Engineer: A tryptophan sits among the lysines of a loop on this target, an archaeal ribonuclease HI family protein.

The target sequence is: MTASVSEPRNPGTGAYGYVVYDSSGKIAEGNDVVGDDVSNNFAEYSALVAALNELLRRGLTKDVTIRSDSKLLVNQMIGKWKRKKGGYLEKYEEASELAKKFERLTFEWIPREENGEADLLSRVAYERYRRSKGLPVRYSH

The starting minibinder is: NEKEEEENKKVVLKEGYELLKDYRKAYKLIKDKELKKKFLKVFKELKKVVKKVEEGFSDKMADIFFDKKGEAEDLYYKVLRENQ

In silico complex, binder last:
């Protein structure tokens, strides 16, 4: 069971996407906007929370791999890097509590170019939101 | 392992350089004197941390970097929002 999470790199607007696969193919996906004044790290952890909640809703907790293009997320969730500051701390704590409900949860870093589906979902959410506000679509990359 | 640490260093440095680039662009937008002064202070601090990462990467340096990056990003987004 693999869930991939991503966020677009953009100034100020936090958006995310996730996809869930099992052996038969894609079984779930989601995207959303989390705010205009949030960091990319907050958006990435929001994607993780959303993916974990979807897995829990489906009762799929036995052997899950989370793939993320965020080194911070992966290394913090496996305990390698600490966190003391940042607006994302509340989402980190939420993800950590959810993670305890999984029998085996593994984190894997992947480069963004290997995370195309989740990245696209995040961009769709971002574009839809900006258009709905009459704001220009801006990508730092 | 050593490959993983080199990859972690590369990612941290890339994120640092991109935020410094964003800071250089955003500095020109700031009109409020006190905000500009704070922005320059955080910019200099971010540069120092990035330089320390260049000189020697470790998990402890990653912790320091991401604390500073979080502070720097919060201020960056404030500047962008106030100058739209």
């Amino acid at each position: 069971m693999t869930a991939s999470v991503s966020e677009p790199r953009n100034p100020g607007t936090g958006a995310y996407g996730y996809v869930v696969y099992d052996s038969s193919g894609k079984i779930a996906e989601g995207n959303d906007v989390v705010g205009d004044d949030v960091s990319n790290n907050f958006a990435e952890y929001s994607a993780l929370v959303a993916a974990l909640n979807e897995l829990l809703r489906r009762g799929l907790t036995k052997d899950v791999t989370i793939r993320s293009d965020s080194k911070l997320l992966v290394n913090q969730m496996i305990g390698k890097w600490k966190r003391k500051k940042g607006g994302y701390l509340e989402k980190y704590e939420e993800a950590s509590e959810l993670a305890k409900k999984f029998e085996r949860l593994t984190f894997e870093w992947i480069p963004r170019e290997e995370n195309g589906e989740a990245d696209l979902l995040s961009r769709v959410a971002y574009e839809r939101y900006r258009r709905s506000k009459g704001l220009p679509v801006r990508y730092s990359h | 392992n050593e490959k993983e640490e080199e990859e972690n260093k590369k990612v941290v440095l890339k994120e640092g350089y991109e935020l410094l680039k964003d800071y250089r662009k955003a500095y020109k937008l700031i009109k409020d004197k006190e905000l500009k002064k704070k922005f320059l202070k955080v910019f200099k601090e971010l540069k120092k941390v990035v330089k320390k990462v260049e000189e020697g990467f470790s998990d402890k340096m990653a912790d320091i970097f991401f604390d500073k990056k979080g502070e720097a990003e919060d201020l960056y987004y404030k500047v962008l929002r106030e100058n739209q």

Analyst: That is target W81, surrounded by binder N8 from helix 1 and D59, A62 and F66 from helix 3. Binder acids pair with target K71 and K80, while farther along helix 3, Y77 and L80 rest against target P11. Every structure and every change in binding here comes from a prediction, with no laboratory measurement behind it.

Engineer: How does the first step, E18→A/F66→L, fare?

Analyst: It comes out level in the prediction, so the starting design remains the incumbent, our running best. Binder position 18, in helix 1, has no lasting contact either way. Leucine, still hydrophobic, meets target L72 and W81 as phenylalanine does.

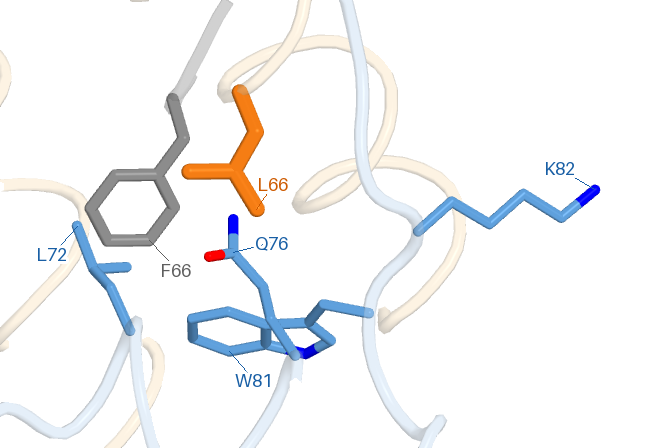
Binder F66→L near target L72 and W81, with the old side chain gray, the new one orange and target residues blue. In every panel, a dashed line is a polar contact in that particular model; the text goes by what most predictions agree on, which may be fewer bonds.

Engineer: What about F66→L/E73→K?

Analyst: That falls far behind in the prediction, with no reliable placement of the binder. Binder E73, in helix 3, only grazes target S39 and N41. Since leucine was just tolerated, suspicion falls on the charge reversal, though those faint contacts don't explain it.

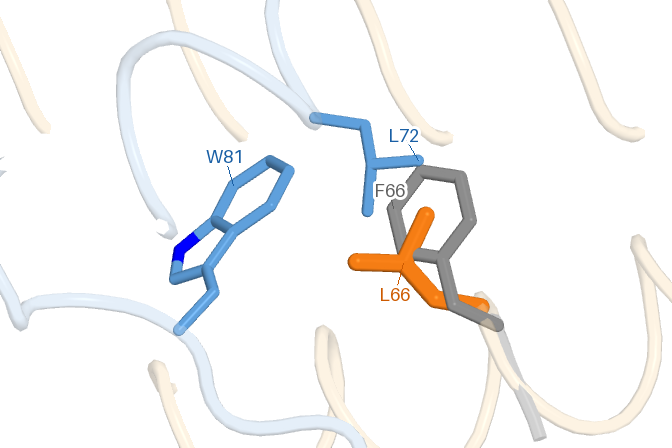
Binder F66→L beside target L72 and W81.

Engineer: And E18→Q/D59→Q?

Analyst: The pair is computed to be unfavorable, and the binding geometry becomes uncertain. Binder D59 forms a salt bridge with target K80 and a hydrogen bond with W81. Neutral glutamine cannot keep that bridge, a plausible cause, although the swaps aren't separated.

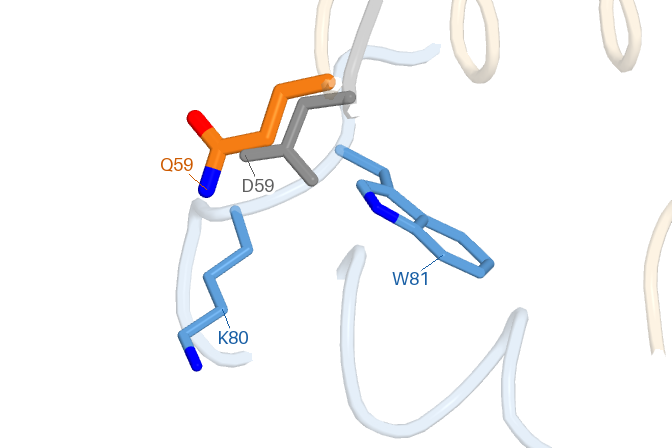
Binder D59→Q with target K80 and W81.

Engineer: What does D63→W do?

Analyst: It comes out behind in the prediction. Binder D63, in helix 3, hydrogen-bonds to the backbone of target K82. Tryptophan removes the carboxylate and adds bulk, and either might matter; the new arrangement is too uncertain to tell.

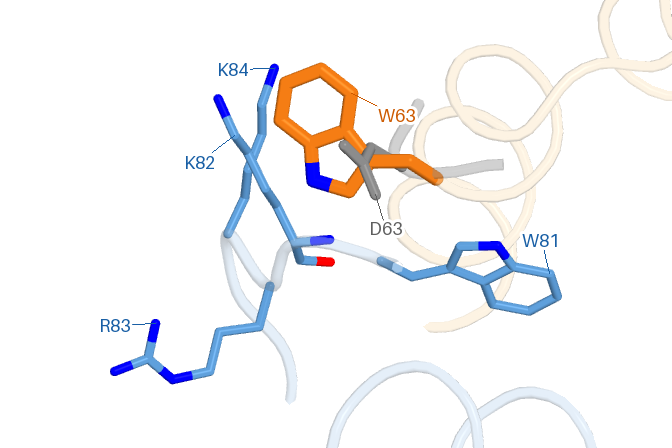
Binder D63→W alongside target W81, K82, R83 and K84.

Engineer: Next door, A62→I?

Analyst: Strongly unfavorable, as computed, and without a dependable model of the complex. Binder A62 puts its small methyl group against target W81. I infer that a larger, branched side chain has too little room there.

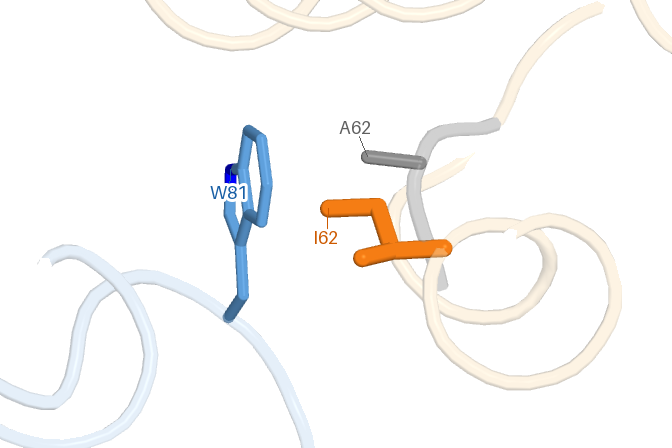
Binder A62→I next to target W81.

Engineer: How about Y76→F?

Analyst: The prediction is essentially unchanged, and the incumbent stays. Binder Y76, in helix 3, has no consistent partner, and phenylalanine merely brushes target P11. The hydroxyl appears dispensable.

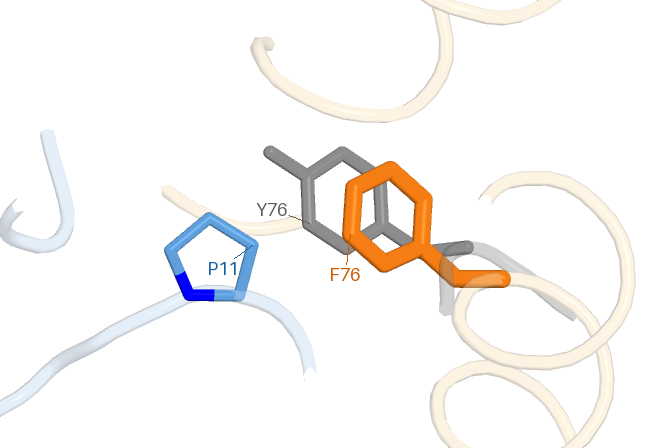
Binder Y76→F near target P11.

Engineer: In helix 1, E7→D/E18→P?

Analyst: Together they land behind in the prediction, with the docking unresolved. Binder E7 bridges to target K71 and lies against W109. The shorter aspartate may not reach, while proline, lacking a backbone NH, may disrupt the helix. Either could be responsible.

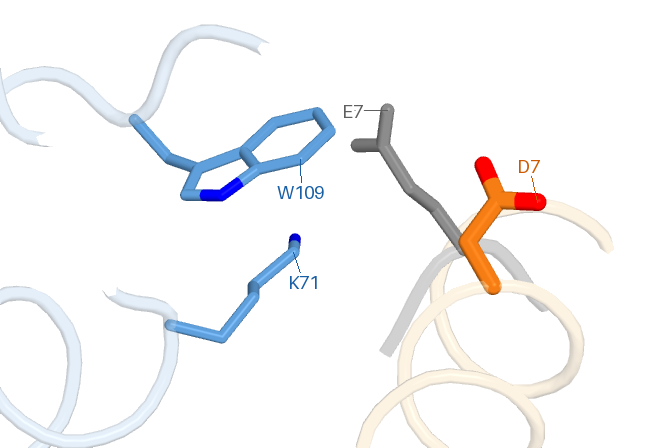
Binder E7→D with target K71 and W109.

Engineer: What happens with A62→Y/L80→F?

Analyst: It is computed to be very unfavorable, and no trustworthy complex emerges. Both swaps enlarge side chains already touching the target, A62 at W81 and L80 at P11. Crowding is plausible at either spot.

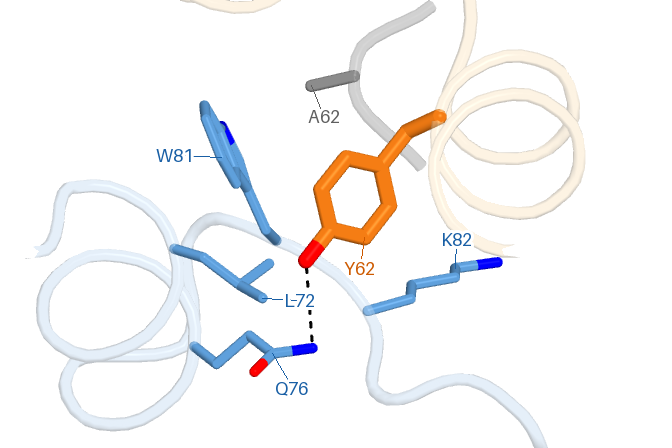
Binder A62→Y amid target L72, Q76, W81 and K82.

Engineer: And D63→N/F66→T?

Analyst: That variant trails in the prediction, and its position on the target is doubtful. Asparagine removes the negative charge beside target K82; threonine offers much less hydrophobic surface to L72 and W81. The blame can't be divided.

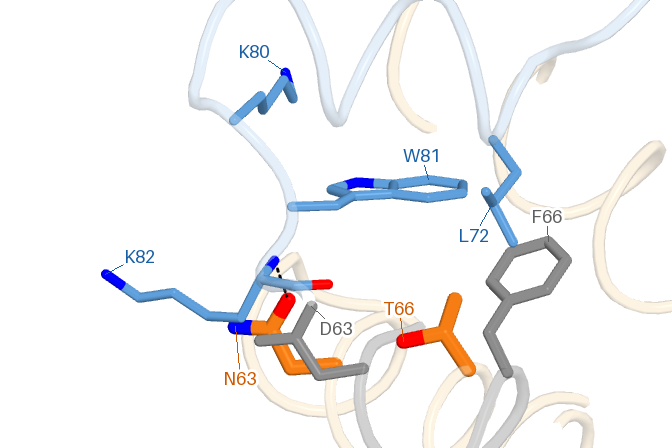
Binder D63→N/F66→T with target L72, K80, W81 and K82.

Engineer: What does A62→Y do alone?

Analyst: It comes out behind in the prediction, again without a settled geometry, though by less than when paired with L80→F. With isoleucine also losing, the space against target W81 seems to suit a small residue.

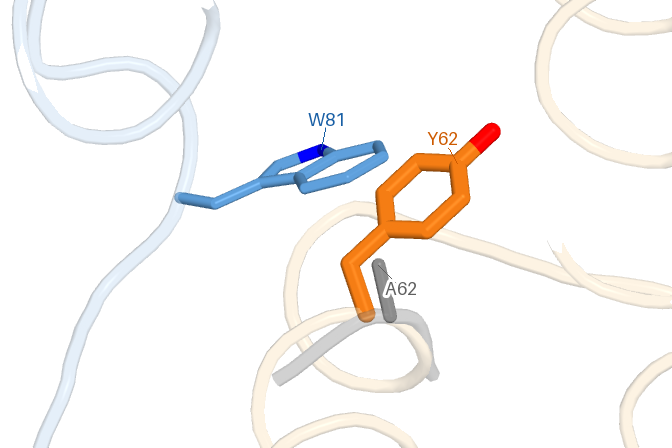
Binder A62→Y by target W81, with the variant laid onto the earlier design's pose.

Engineer: And F66→L alone?

Analyst: It is computed to be about neutral, so it isn't adopted. Leucine keeps the contacts with target L72 and W81. Elsewhere, binder E7 loses its bridge to target K71, and binder N8 gains a hydrogen bond to N75. This result strengthens the case against E73→K, at least in combination with leucine.

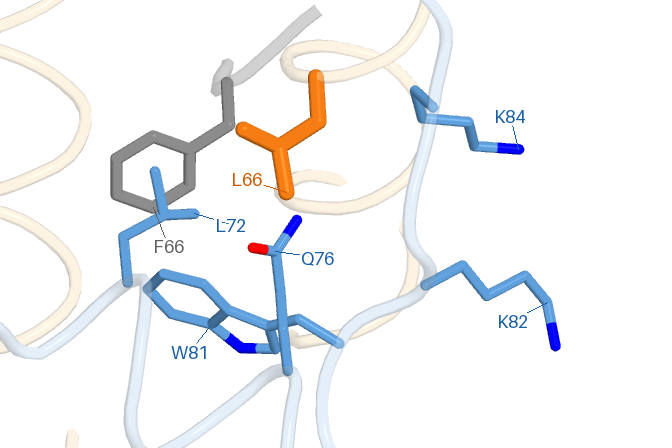
Binder F66→L among target L72, Q76, W81, K82 and K84.

Engineer: Where does D67→W land?

Analyst: Ahead in the prediction, making it the new incumbent. Binder D67, in helix 3, lies against target K84 and K85; tryptophan reaches R83 as well, and binder D63 gains contact with W81 and R83. A broad ring can cover the long hydrocarbon stems of lysine and arginine, which may explain why it beats an acid here.

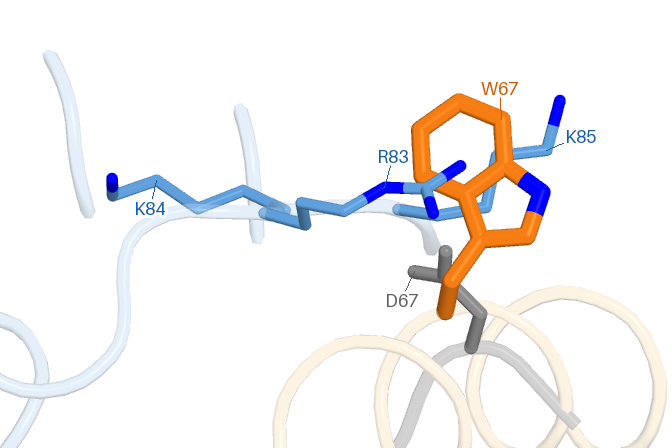
Binder D67→W beside target R83, K84 and K85.

Engineer: On that background, K10→E/Q84→E?

Analyst: The pair comes out far ahead in the prediction, and both swaps carry forward. At the binder's tail, Q84 has no regular partner, whereas E84 forms salt bridges with target R130 and R138 and touches P136. Helix 1 also gains contact with target W109, although binder W67 loses K84. The new bridges are an attractive explanation, but E10, despite having no stable contact, also makes the binder more negative and may contribute.

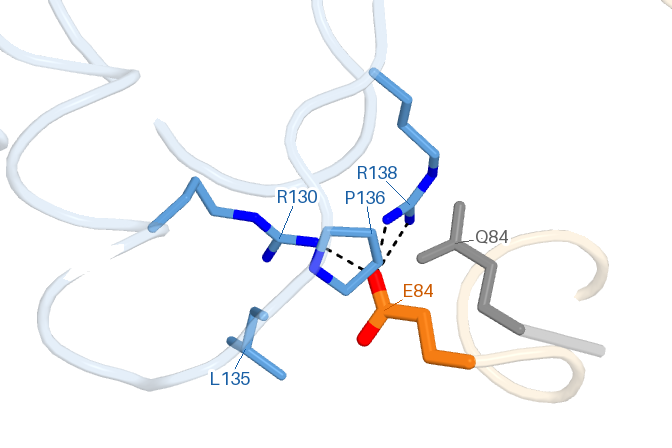
Binder Q84→E with target R130, L135, P136 and R138, the old binder laid onto the new pose.

Engineer: What about D63→F?

Analyst: It is computed to be unfavorable. In the incumbent, binder D63 hydrogen-bonds to the backbone of target K82 and R83. Phenylalanine touches L72, W81, K82 and K84 but cannot make those bonds. The binder shifts, and its E4 replaces E5 in bridging to target K80. The added hydrophobic contact apparently doesn't compensate.

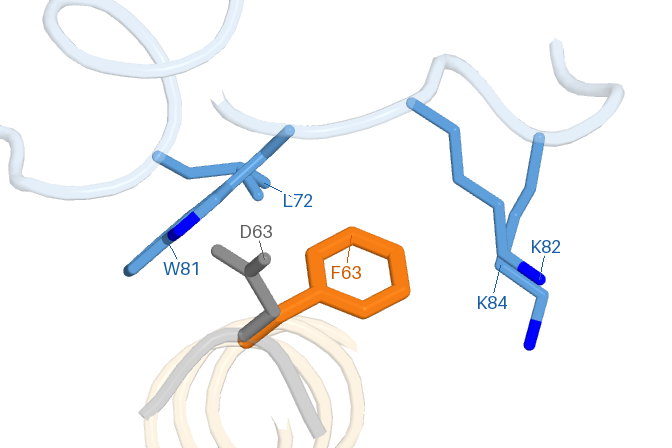
Binder D63→F with target L72, W81, K82 and K84, the old binder laid onto the new pose.

Engineer: And D63→E?

Analyst: This swap is computed to be favorable and joins the incumbent. Glutamate keeps the charge and the hydrogen bond to target K82's backbone, lying against W81 and K82 while giving up R83. Its extra length may fit the loop better, but the contacts don't clearly explain the gain.

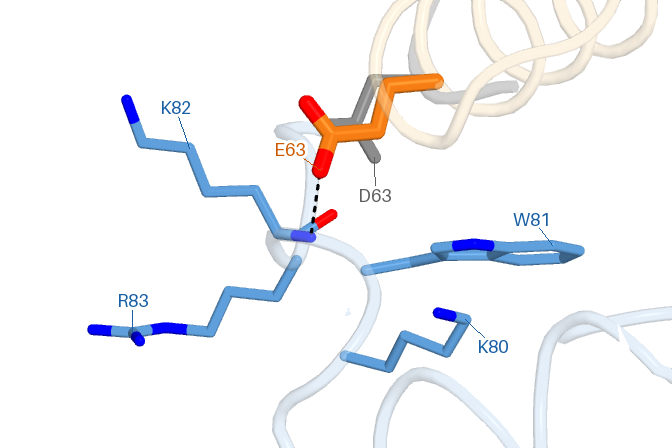
Binder D63→E near target K80, W81, K82 and R83.

Engineer: How does E4→G/D22→G fare?

Analyst: The prediction puts it far behind. Binder E4 only skims target N75, but D22, also in helix 1, touches S140 and hydrogen-bonds to H141, including its backbone. The glycines keep none of this, and binder E5 loses its bridge to target K80. Losing D22's bonds could be the cause, as could the tendency of either glycine to loosen a helix.

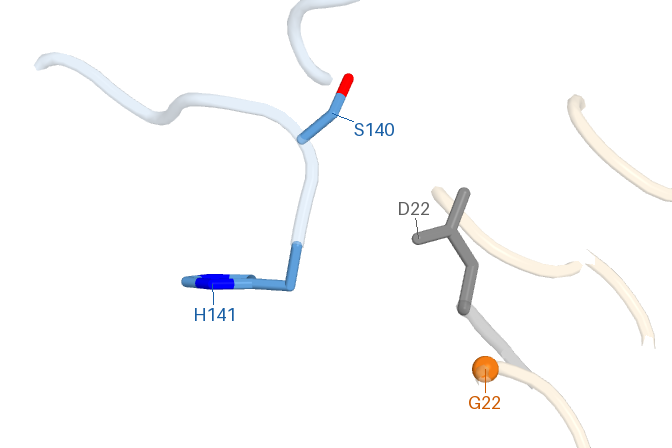
Binder D22→G beside target S140 and H141.

Engineer: What of E63→L?

Analyst: Leucine comes out behind in the prediction, so glutamate stays. It still touches target W81 and K82, but the backbone hydrogen bond disappears. As with tryptophan and phenylalanine, nonpolar bulk seems a poor substitute for a carboxylate beside this positively charged loop.

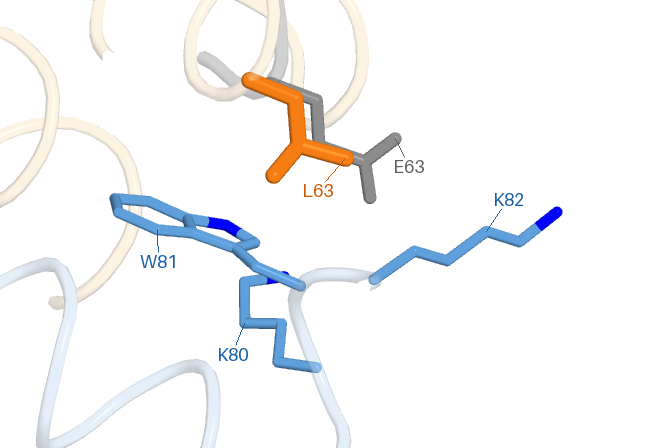
Binder E63→L with target K80, W81 and K82.

Engineer: Which design is best overall?

Analyst: The one carrying K10→E/D63→E/D67→W/Q84→E. It comes out far ahead of the start in the prediction, with a confidently modelled interface.

Its sequence is: NEKEEEENKEVVLKEGYELLKDYRKAYKLIKDKELKKKFLKVFKELKKVVKKVEEGFSDKMAEIFFWKKGEAEDLYYKVLRENE

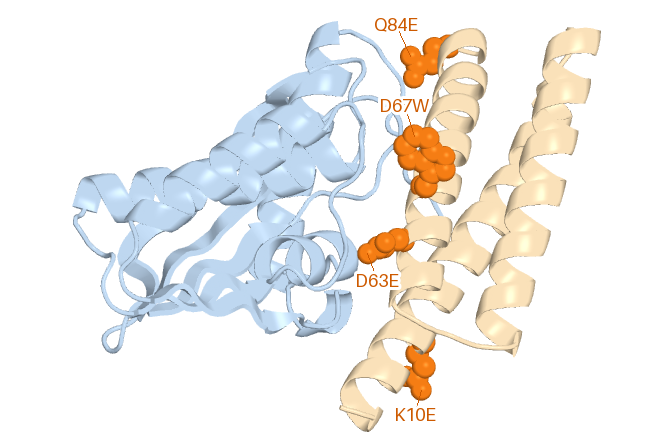
The whole final complex, with the target pale blue, the binder pale orange and side chains that differ from the start as orange spheres.

Engineer: So what does this target want from a binder?

Analyst: The predictions favor a close fit around target W81: small alanine at binder position 62, hydrophobic phenylalanine or leucine at 66, and an acid at 63, preferably glutamate, bonding to the K82 backbone. At 67 they prefer tryptophan, which ends up against target K85.

Around that center, the favored design matches charges. Binder E5 and D59 meet target K80, E7 meets K71, and E84 meets R130, while binder K14 and R81 pair with target E113 and D37. Binder D22 holds target H141, and binder Y77 and L80 cover P11. These assignments rest on modelled contacts and, at most, paired swaps, so they are less certain.

The predictions argue against bulk at binder position 62 and hydrophobic replacements at 63. More tentatively, they discourage removing the acid at 59, putting lysine at 73, and introducing glycine or proline into helix 1.